Interviewer: The target is a CdiI immunity protein domain-containing protein from Mycobacteriaceae: MSGFVRFIEDDWSWSSSMTRLLFDFLVDQLPEGHARSYIEELRDNNVMMLDLRDPSQDLIVAAIVDDFPRYLEGMDSNLRMSLQPGFTELLKLANSQHRHNQATTA

The starting design is a 93-residue minibinder: MSKAEEAEKRVREEAEKVLSGGANRDNMINLMFAVGLVVTYYPGKDPEKAQEAIDVLKELVKRFGFDEGPEFNELLDDAEEALKEKVEEVEAQ

A model of the two together, with the target as the first chain:
Amino acid sequence: MSGFVRFIEDDWSWSSSMTRLLFDFLVDQLPEGHARSYIEELRDNNVMMLDLRDPSQDLIVAAIVDDFPRYLEGMDSNLRMSLQPGFTELLKLANSQHRHNQATTA
Amino acid sequence: MSKAEEAEKRVREEAEKVLSGGANRDNMINLMFAVGLVVTYYPGKDPEKAQEAIDVLKELVKRFGFDEGPEFNELLDDAEEALKEKVEEVEAQ
Repeated sequence: MSGFVRFIEDDWSWSSSMTRLLFDFLVDQLPEGHARSYIEELRDNNVMMLDLRDPSQDLIVAAIVDDFPRYLEGMDSNLRMSLQPGFTELLKLANSQHRHNQATTA
Repeated sequence: MSKAEEAEKRVREEAEKVLSGGANRDNMINLMFAVGLVVTYYPGKDPEKAQEAIDVLKELVKRFGFDEGPEFNELLDDAEEALKEKVEEVEAQ
């Protein structure tokens, strides 16, 4: 099954492997707490579906915006080049969601 | 209530929203997420129940014309493939 991440502006869908890579990153970056535990549950049960449209989920969105680009830079350059178009779209949607969340909570 | 039973309840709830509140892409994707949860948690217990959830989505996709583009046809194909893979995984254990 493909991976699927919902943002208010649009949905991001890619392979389950690439969605799992995102989830592995999030588990490593998120502090211990409800958000990290939630991503761990999704990953461990192979539920490659994540809904980030609610501003209450901004801790997860912010981790993507702030930290995921650096994580990608640490990858082998050939792998990064092949993955970059899909993760560029992820970052675009996450940035849009983060801006929406800041405007809603401000 | 088990995760499988909770997921099945979610499918009924999301399908009711589609039928009563009007079918739009947002509530059809919410239903697809619920079906995905059933596909995840049910095959070890009852693969027929997981297929029933897929069939609910398939019926509503067809009823409301969401099969006219590729998106939901691809999502349905993915769900059926995921169910097949889950059943094979359980049988290999």

What is the site like?

Designer: The target's strands present S2, F4, R6, M49 and D51, with V47 and R53 in loops. A helical stretch adds Y38, E41, L42 and N45. All structures and binding outcomes here are computed, not measured.

Interviewer: Does P43S make the starting design a better binder?

Designer: Yes, a far better one by prediction, and it becomes the running best. The start has no reliable placement on the target, whereas this design does, with its loop serine just grazing target N45. So slight a contact explains little; removing proline may free the loop's backbone.

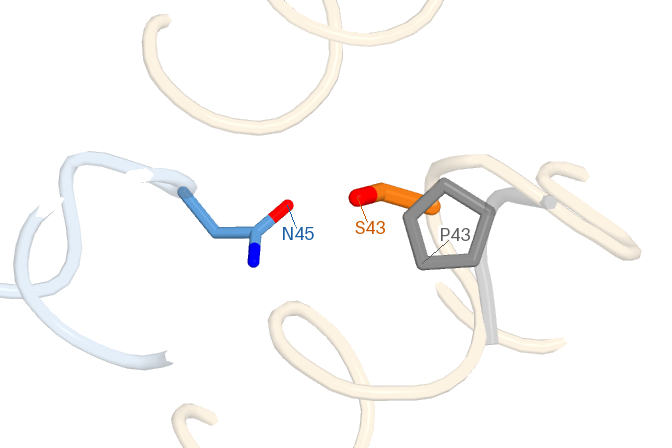
P43S near target N45, with the old binder laid onto the new pose, the old side chain gray, the new one orange and target residues blue. The close-ups each come from a single predicted structure, whose polar contacts are dashed; the text counts only contacts that most of the models share.

Interviewer: Does F33L weaken or strengthen binding?

Designer: It greatly strengthens predicted binding, so it carries forward. On binder helix 2, phenylalanine lies against target F4, R6, M49, L50 and D51, while leucine keeps only R6, M49 and D51. The smaller hydrophobic side chain probably lets the helix sit better against the strands.

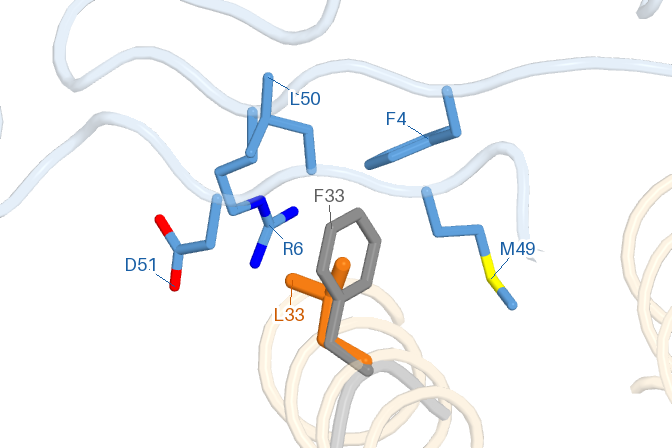
F33L with target F4, R6, M49, L50 and D51.

Interviewer: What's the binding outcome of K3N?

Designer: No meaningful shift is predicted, so the running best keeps lysine. Binder helix 1 loses its salt bridge to target E41, and binder Y41 loses its hydrogen bond to the same glutamate. Both appear dispensable.

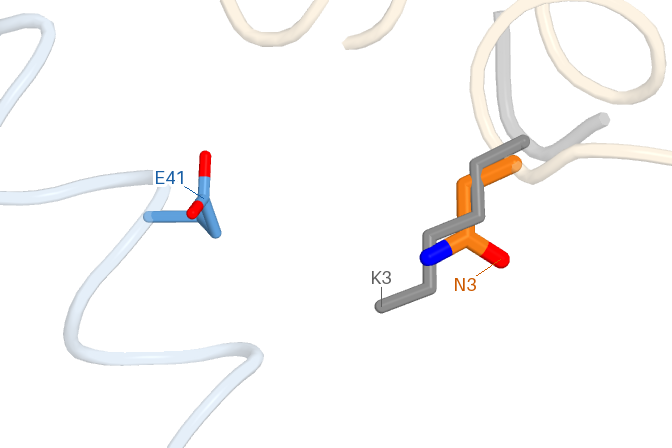
K3N with target E41.

Interviewer: Suppose N30H is introduced. What happens to binding?

Designer: It is expected to weaken sharply, so N30 stays. This helix 2 asparagine hydrogen-bonds to target R6 and R53, and with histidine the binder has no dependable placement. The ring may not fit where the small amide does.

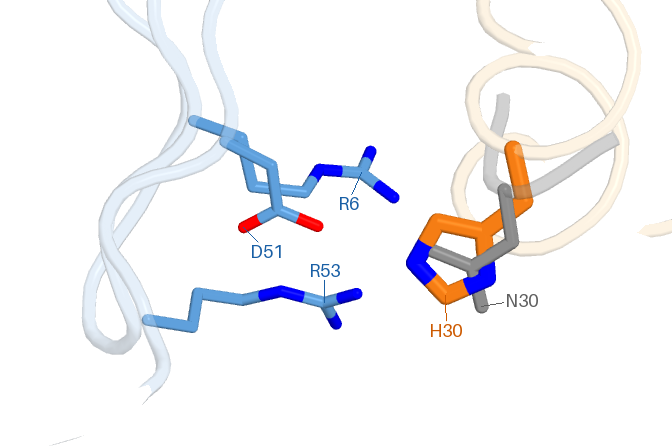
N30H with target R6, D51 and R53.

Interviewer: What happens if we go with K3R?

Designer: Predicted binding gets weaker, and the edit is dropped. Arginine keeps the salt bridge to target E41, hydrogen-bonds to H34 and S37, and rests against H34 and Y38. These added contacts don't explain the decline.

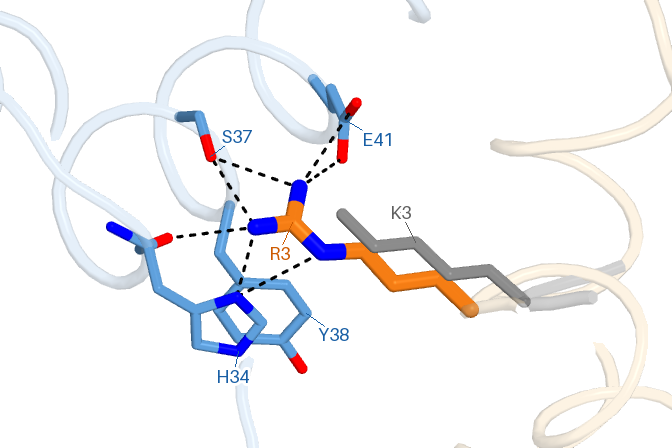
K3R with target H34, S37, Y38 and E41.

Interviewer: Can you tell me if A15L makes this a weaker binder?

Designer: Not weaker; it is modelled as stronger, and the edit joins the running best. Neither residue at this helix 1 position makes lasting contact with the target, but binder L75 now meets target F4 and M49. The larger side chain may adjust how the binder's helices sit together.

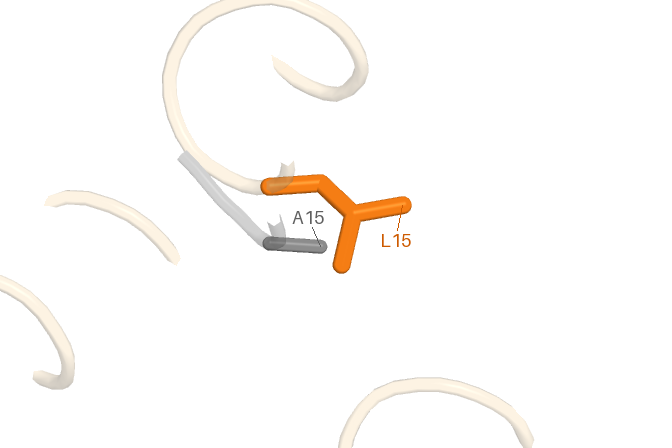
A15L, with no target residue close enough to draw.

Interviewer: Does N30E make it a better binder?

Designer: No, a far worse one by prediction, so asparagine remains. Glutamate forms salt bridges with target R6 and R53, but brings its negative charge close to target D51. Binder D26 loses its backbone hydrogen bond to R6, and binder L33 and L37 come off target R6 and Y38, respectively. Repulsion and extra length plausibly outweigh the new bridges.

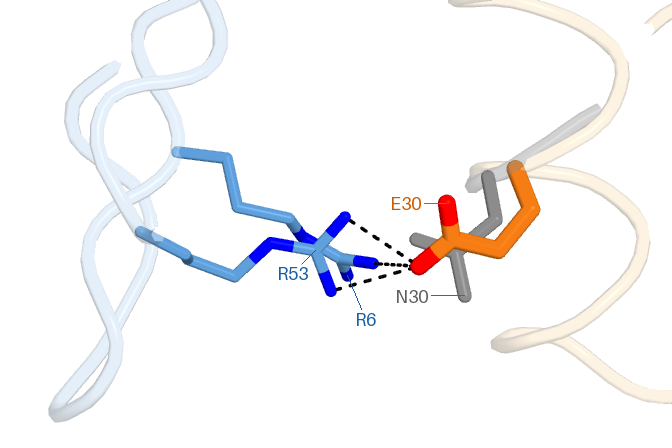
N30E with target R6 and R53.

Interviewer: Does L33F, restoring phenylalanine, weaken or strengthen binding?

Designer: It greatly weakens computed binding, so leucine stays. The ring regains target F4 and L50, but binder L75 leaves target F4 and M49, and binder T40 loses its backbone hydrogen bond to target N45. Bulk here seems to cost contacts elsewhere.

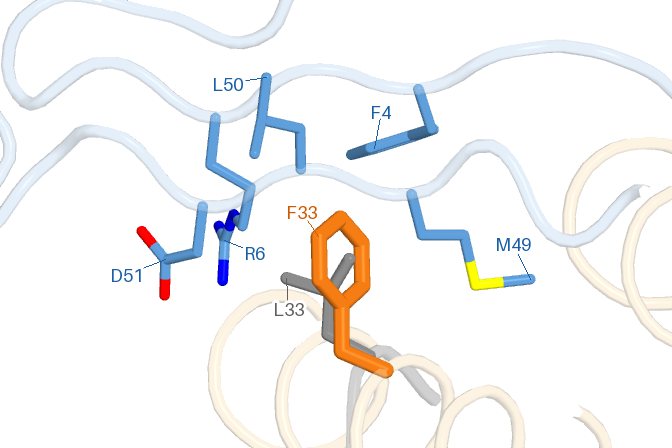
L33F with target F4, R6, M49, L50 and D51.

Interviewer: What's the outcome of S43T?

Designer: A large predicted reduction in binding, so serine is kept. Both residues only brush target N45. Binder L75 gains contact with target S2, but binder D78 loses its hydrogen bonds there, and binder T40 stops resting against N45. Threonine's branching may reshape the loop and shift the binder.

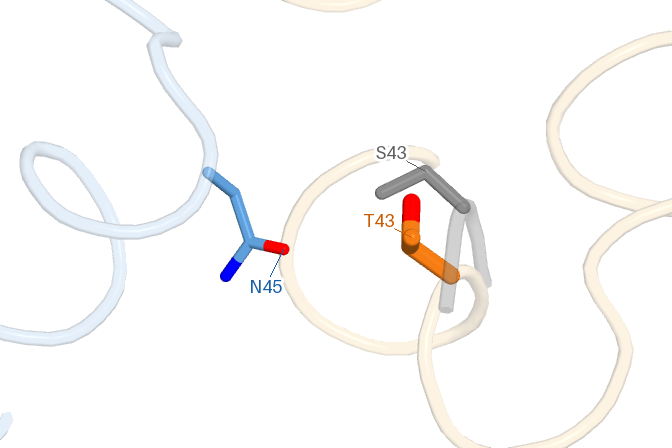
S43T with target N45.

Interviewer: Suppose D26K goes in. What happens?

Designer: Binding is expected to fall steeply, and the edit is set aside. On helix 2, D26 holds target R6 through a salt bridge and a backbone hydrogen bond. Lysine leaves the placement uncertain, probably because it sets a positive charge against that arginine.

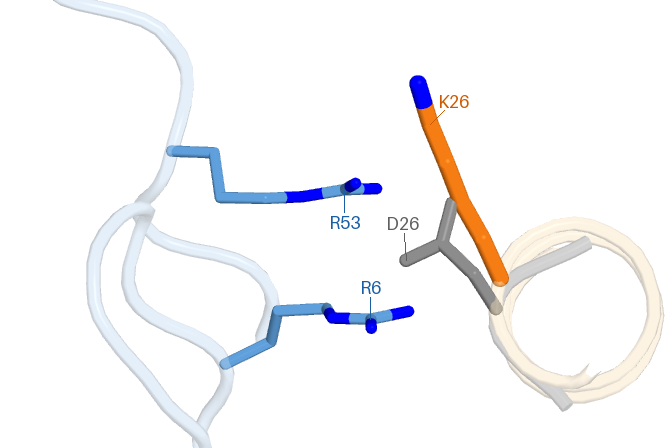
D26K with target R6 and R53.

Interviewer: What happens to binding with V39Y?

Designer: It gets much weaker in the prediction, so V39 stays. This helix 2 valine makes a hydrophobic contact with target V47. Tyrosine gives no convincing complex, which suggests too little room for its ring.

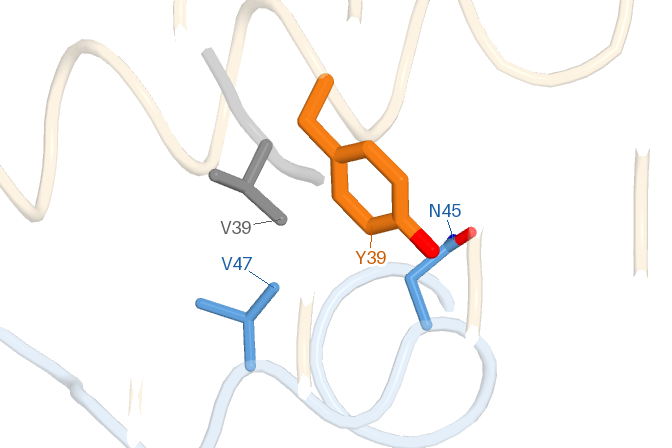
V39Y with target N45 and V47.

Interviewer: I wonder whether A82N makes this a weaker binder.

Designer: Yes, much weaker as modelled, so alanine remains. On helix 4, A82 nestles against target N46, while asparagine finds no stable partner. Binder L75 picks up target S2 and G3, but binder D78 loses its hydrogen bonds to S2, and binder T40 its packing against target N45. A close approach here may require a tiny side chain.

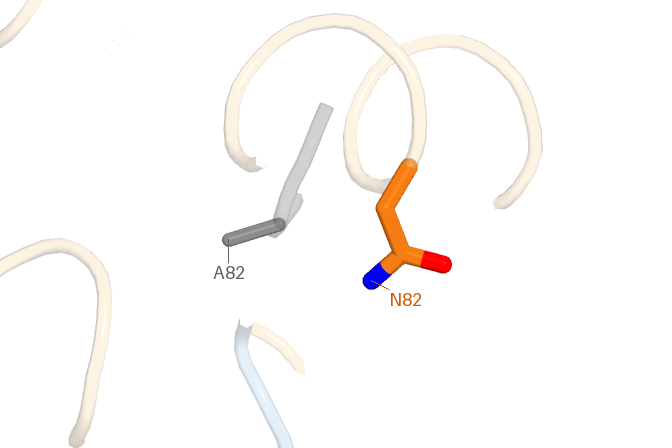
A82N, with the old binder laid onto the new pose and no target residue near enough to draw.

Interviewer: Does T40R make it a better binder?

Designer: No, it is predicted to be far worse, and threonine stays. T40, on helix 2, tucks against target E41, L42 and N45, and its backbone hydrogen-bonds to N45. With arginine, the binder has no trustworthy placement. Crowding may outweigh any attraction to E41.

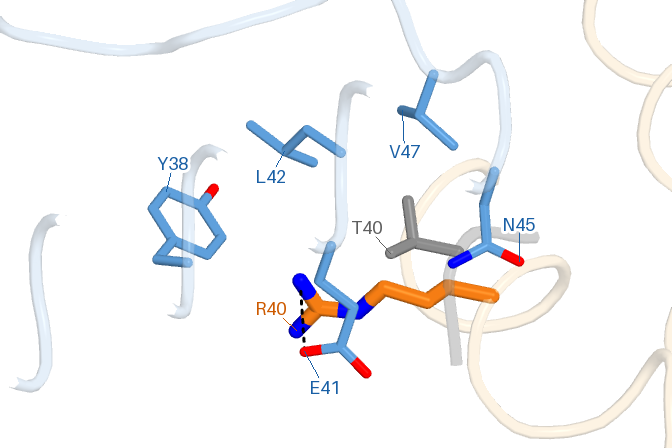
T40R with target Y38, E41, L42, N45 and V47.

Interviewer: Does D78F weaken or strengthen binding?

Designer: It weakens predicted binding and isn't kept. The helix 4 aspartate touches target M1 and hydrogen-bonds to the side chain and backbone of S2. Phenylalanine lies against target V47, M48 and M49 instead, while binder T40 and K86 each lose a contact with target N45. The hydrophobic gain apparently doesn't repay those losses.

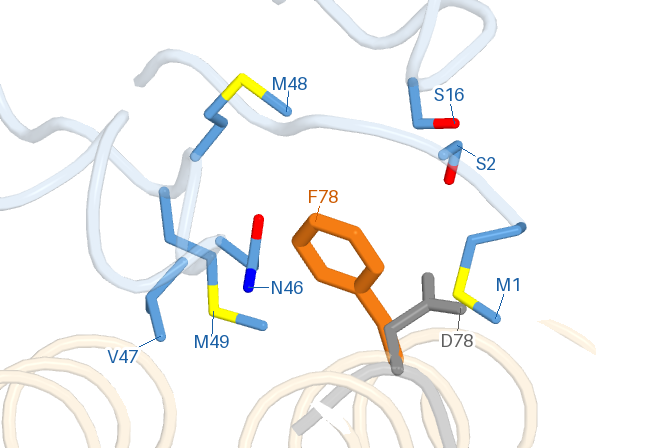
D78F with target M1, S2, S16, N46, V47, M48 and M49.

Interviewer: What's the binding outcome of E81R?

Designer: No real shift in the prediction, so the running best stands. This helix 4 position gives up its contact with target M1, and binder T40 loses its backbone hydrogen bond to target N45. That bond alone is therefore unlikely to explain the declines in other designs.

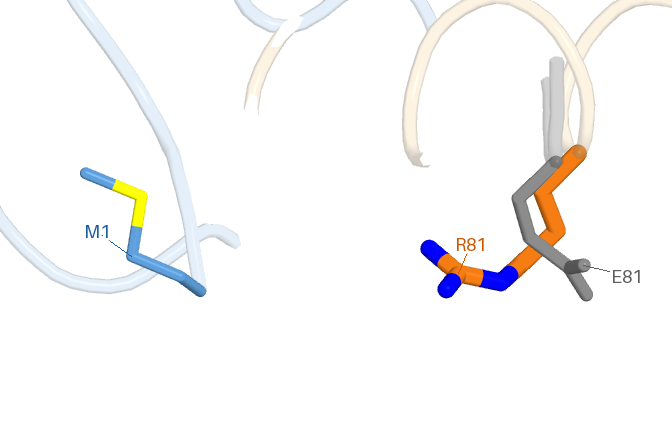
E81R with target M1.

Interviewer: Suppose D78S is introduced. What happens?

Designer: Binding is expected to improve, and this design becomes the running best. Serine keeps the hydrogen bond to the backbone of target S2, but releases M1 and the S2 side chain. Binder E74 now hydrogen-bonds to S2, perhaps because a smaller, neutral neighbour lets it approach.

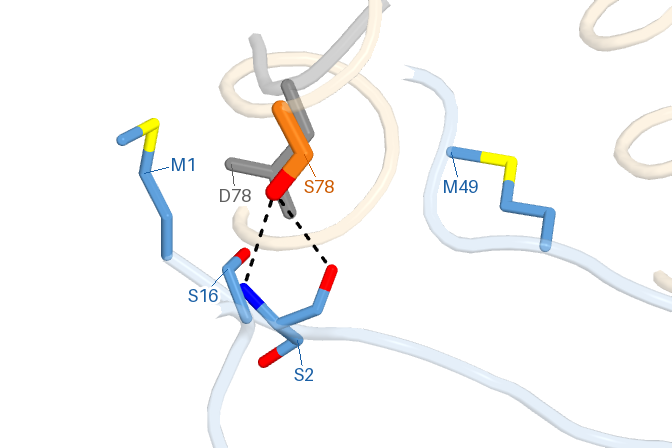
D78S with target M1, S2, S16 and M49.

Interviewer: What happens if we go with N30Y?

Designer: Computed binding gets far weaker, so asparagine is retained. Where N30 hydrogen-bonds to target R6 and R53, tyrosine leaves the complex poorly defined. As with histidine, a ring seems too bulky for this polar spot.

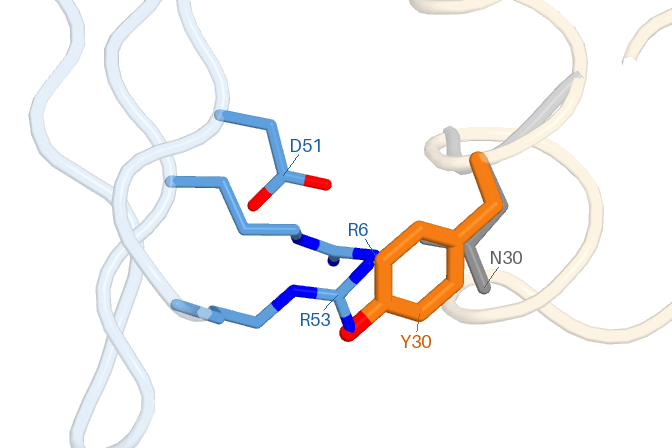
N30Y, laid onto the earlier design's pose, with target R6, D51 and R53.

Interviewer: Might you tell me if I29F makes this a weaker binder?

Designer: Yes, far weaker by prediction, so isoleucine stays. From helix 2, I29 rests against target F4 and R6. Phenylalanine is also hydrophobic, yet yields no reliable placement, so size and shape probably matter.

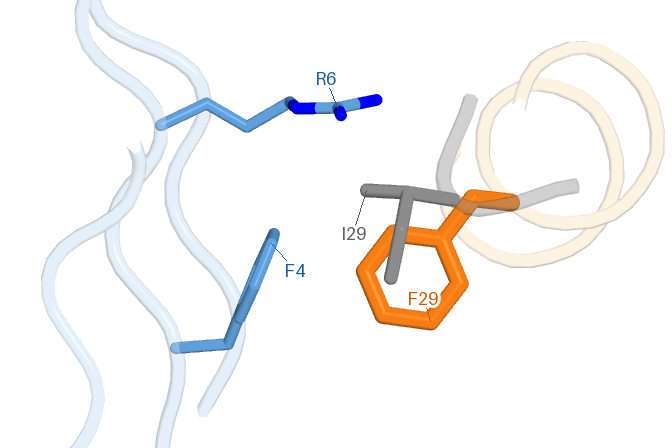
I29F with target F4 and R6.

Interviewer: Which design ranks best overall?

Designer: The one carrying A15L, F33L, P43S and D78S: MSKAEEAEKRVREELEKVLSGGANRDNMINLMLAVGLVVTYYSGKDPEKAQEAIDVLKELVKRFGFDEGPEFNELLDSAEEALKEKVEEVEAQ

Its interface is confidently predicted, and it ranks far above the start.

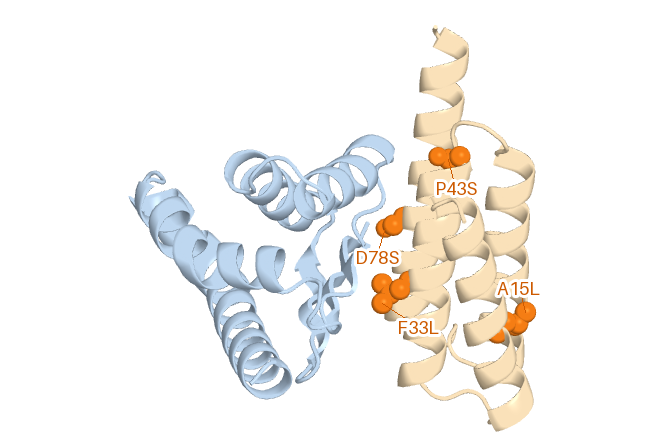
The whole final complex, with the target pale blue, the binder pale orange and side chains that differ from the start as orange spheres.

Interviewer: What does this target want from a binder?

Designer: The predictions favor a closely fitted helix 2. That means an acidic D26 facing target R6, and a compact, neutral N30 bonding to R6 and R53. Binder I29, L33 and V39 supply aliphatic side chains against target F4, M49 and V47, respectively, and a small T40 meets the target's helix.

Elsewhere on the binder, they favor serine in the loop at 43, a small polar residue at 78 beside target S2, alanine at 82 against target N46, and leucine at 15, which seems to act indirectly. Positions 3 and 81 tolerate some change, though arginine at 3 fares worse.

They disfavor aromatic rings at 29, 30, 33, 39 and 78, lysine at 26, glutamate at 30, arginine at 40, proline or threonine at 43, and asparagine at 82. Across these designs, fit appears to count for more than added contacts.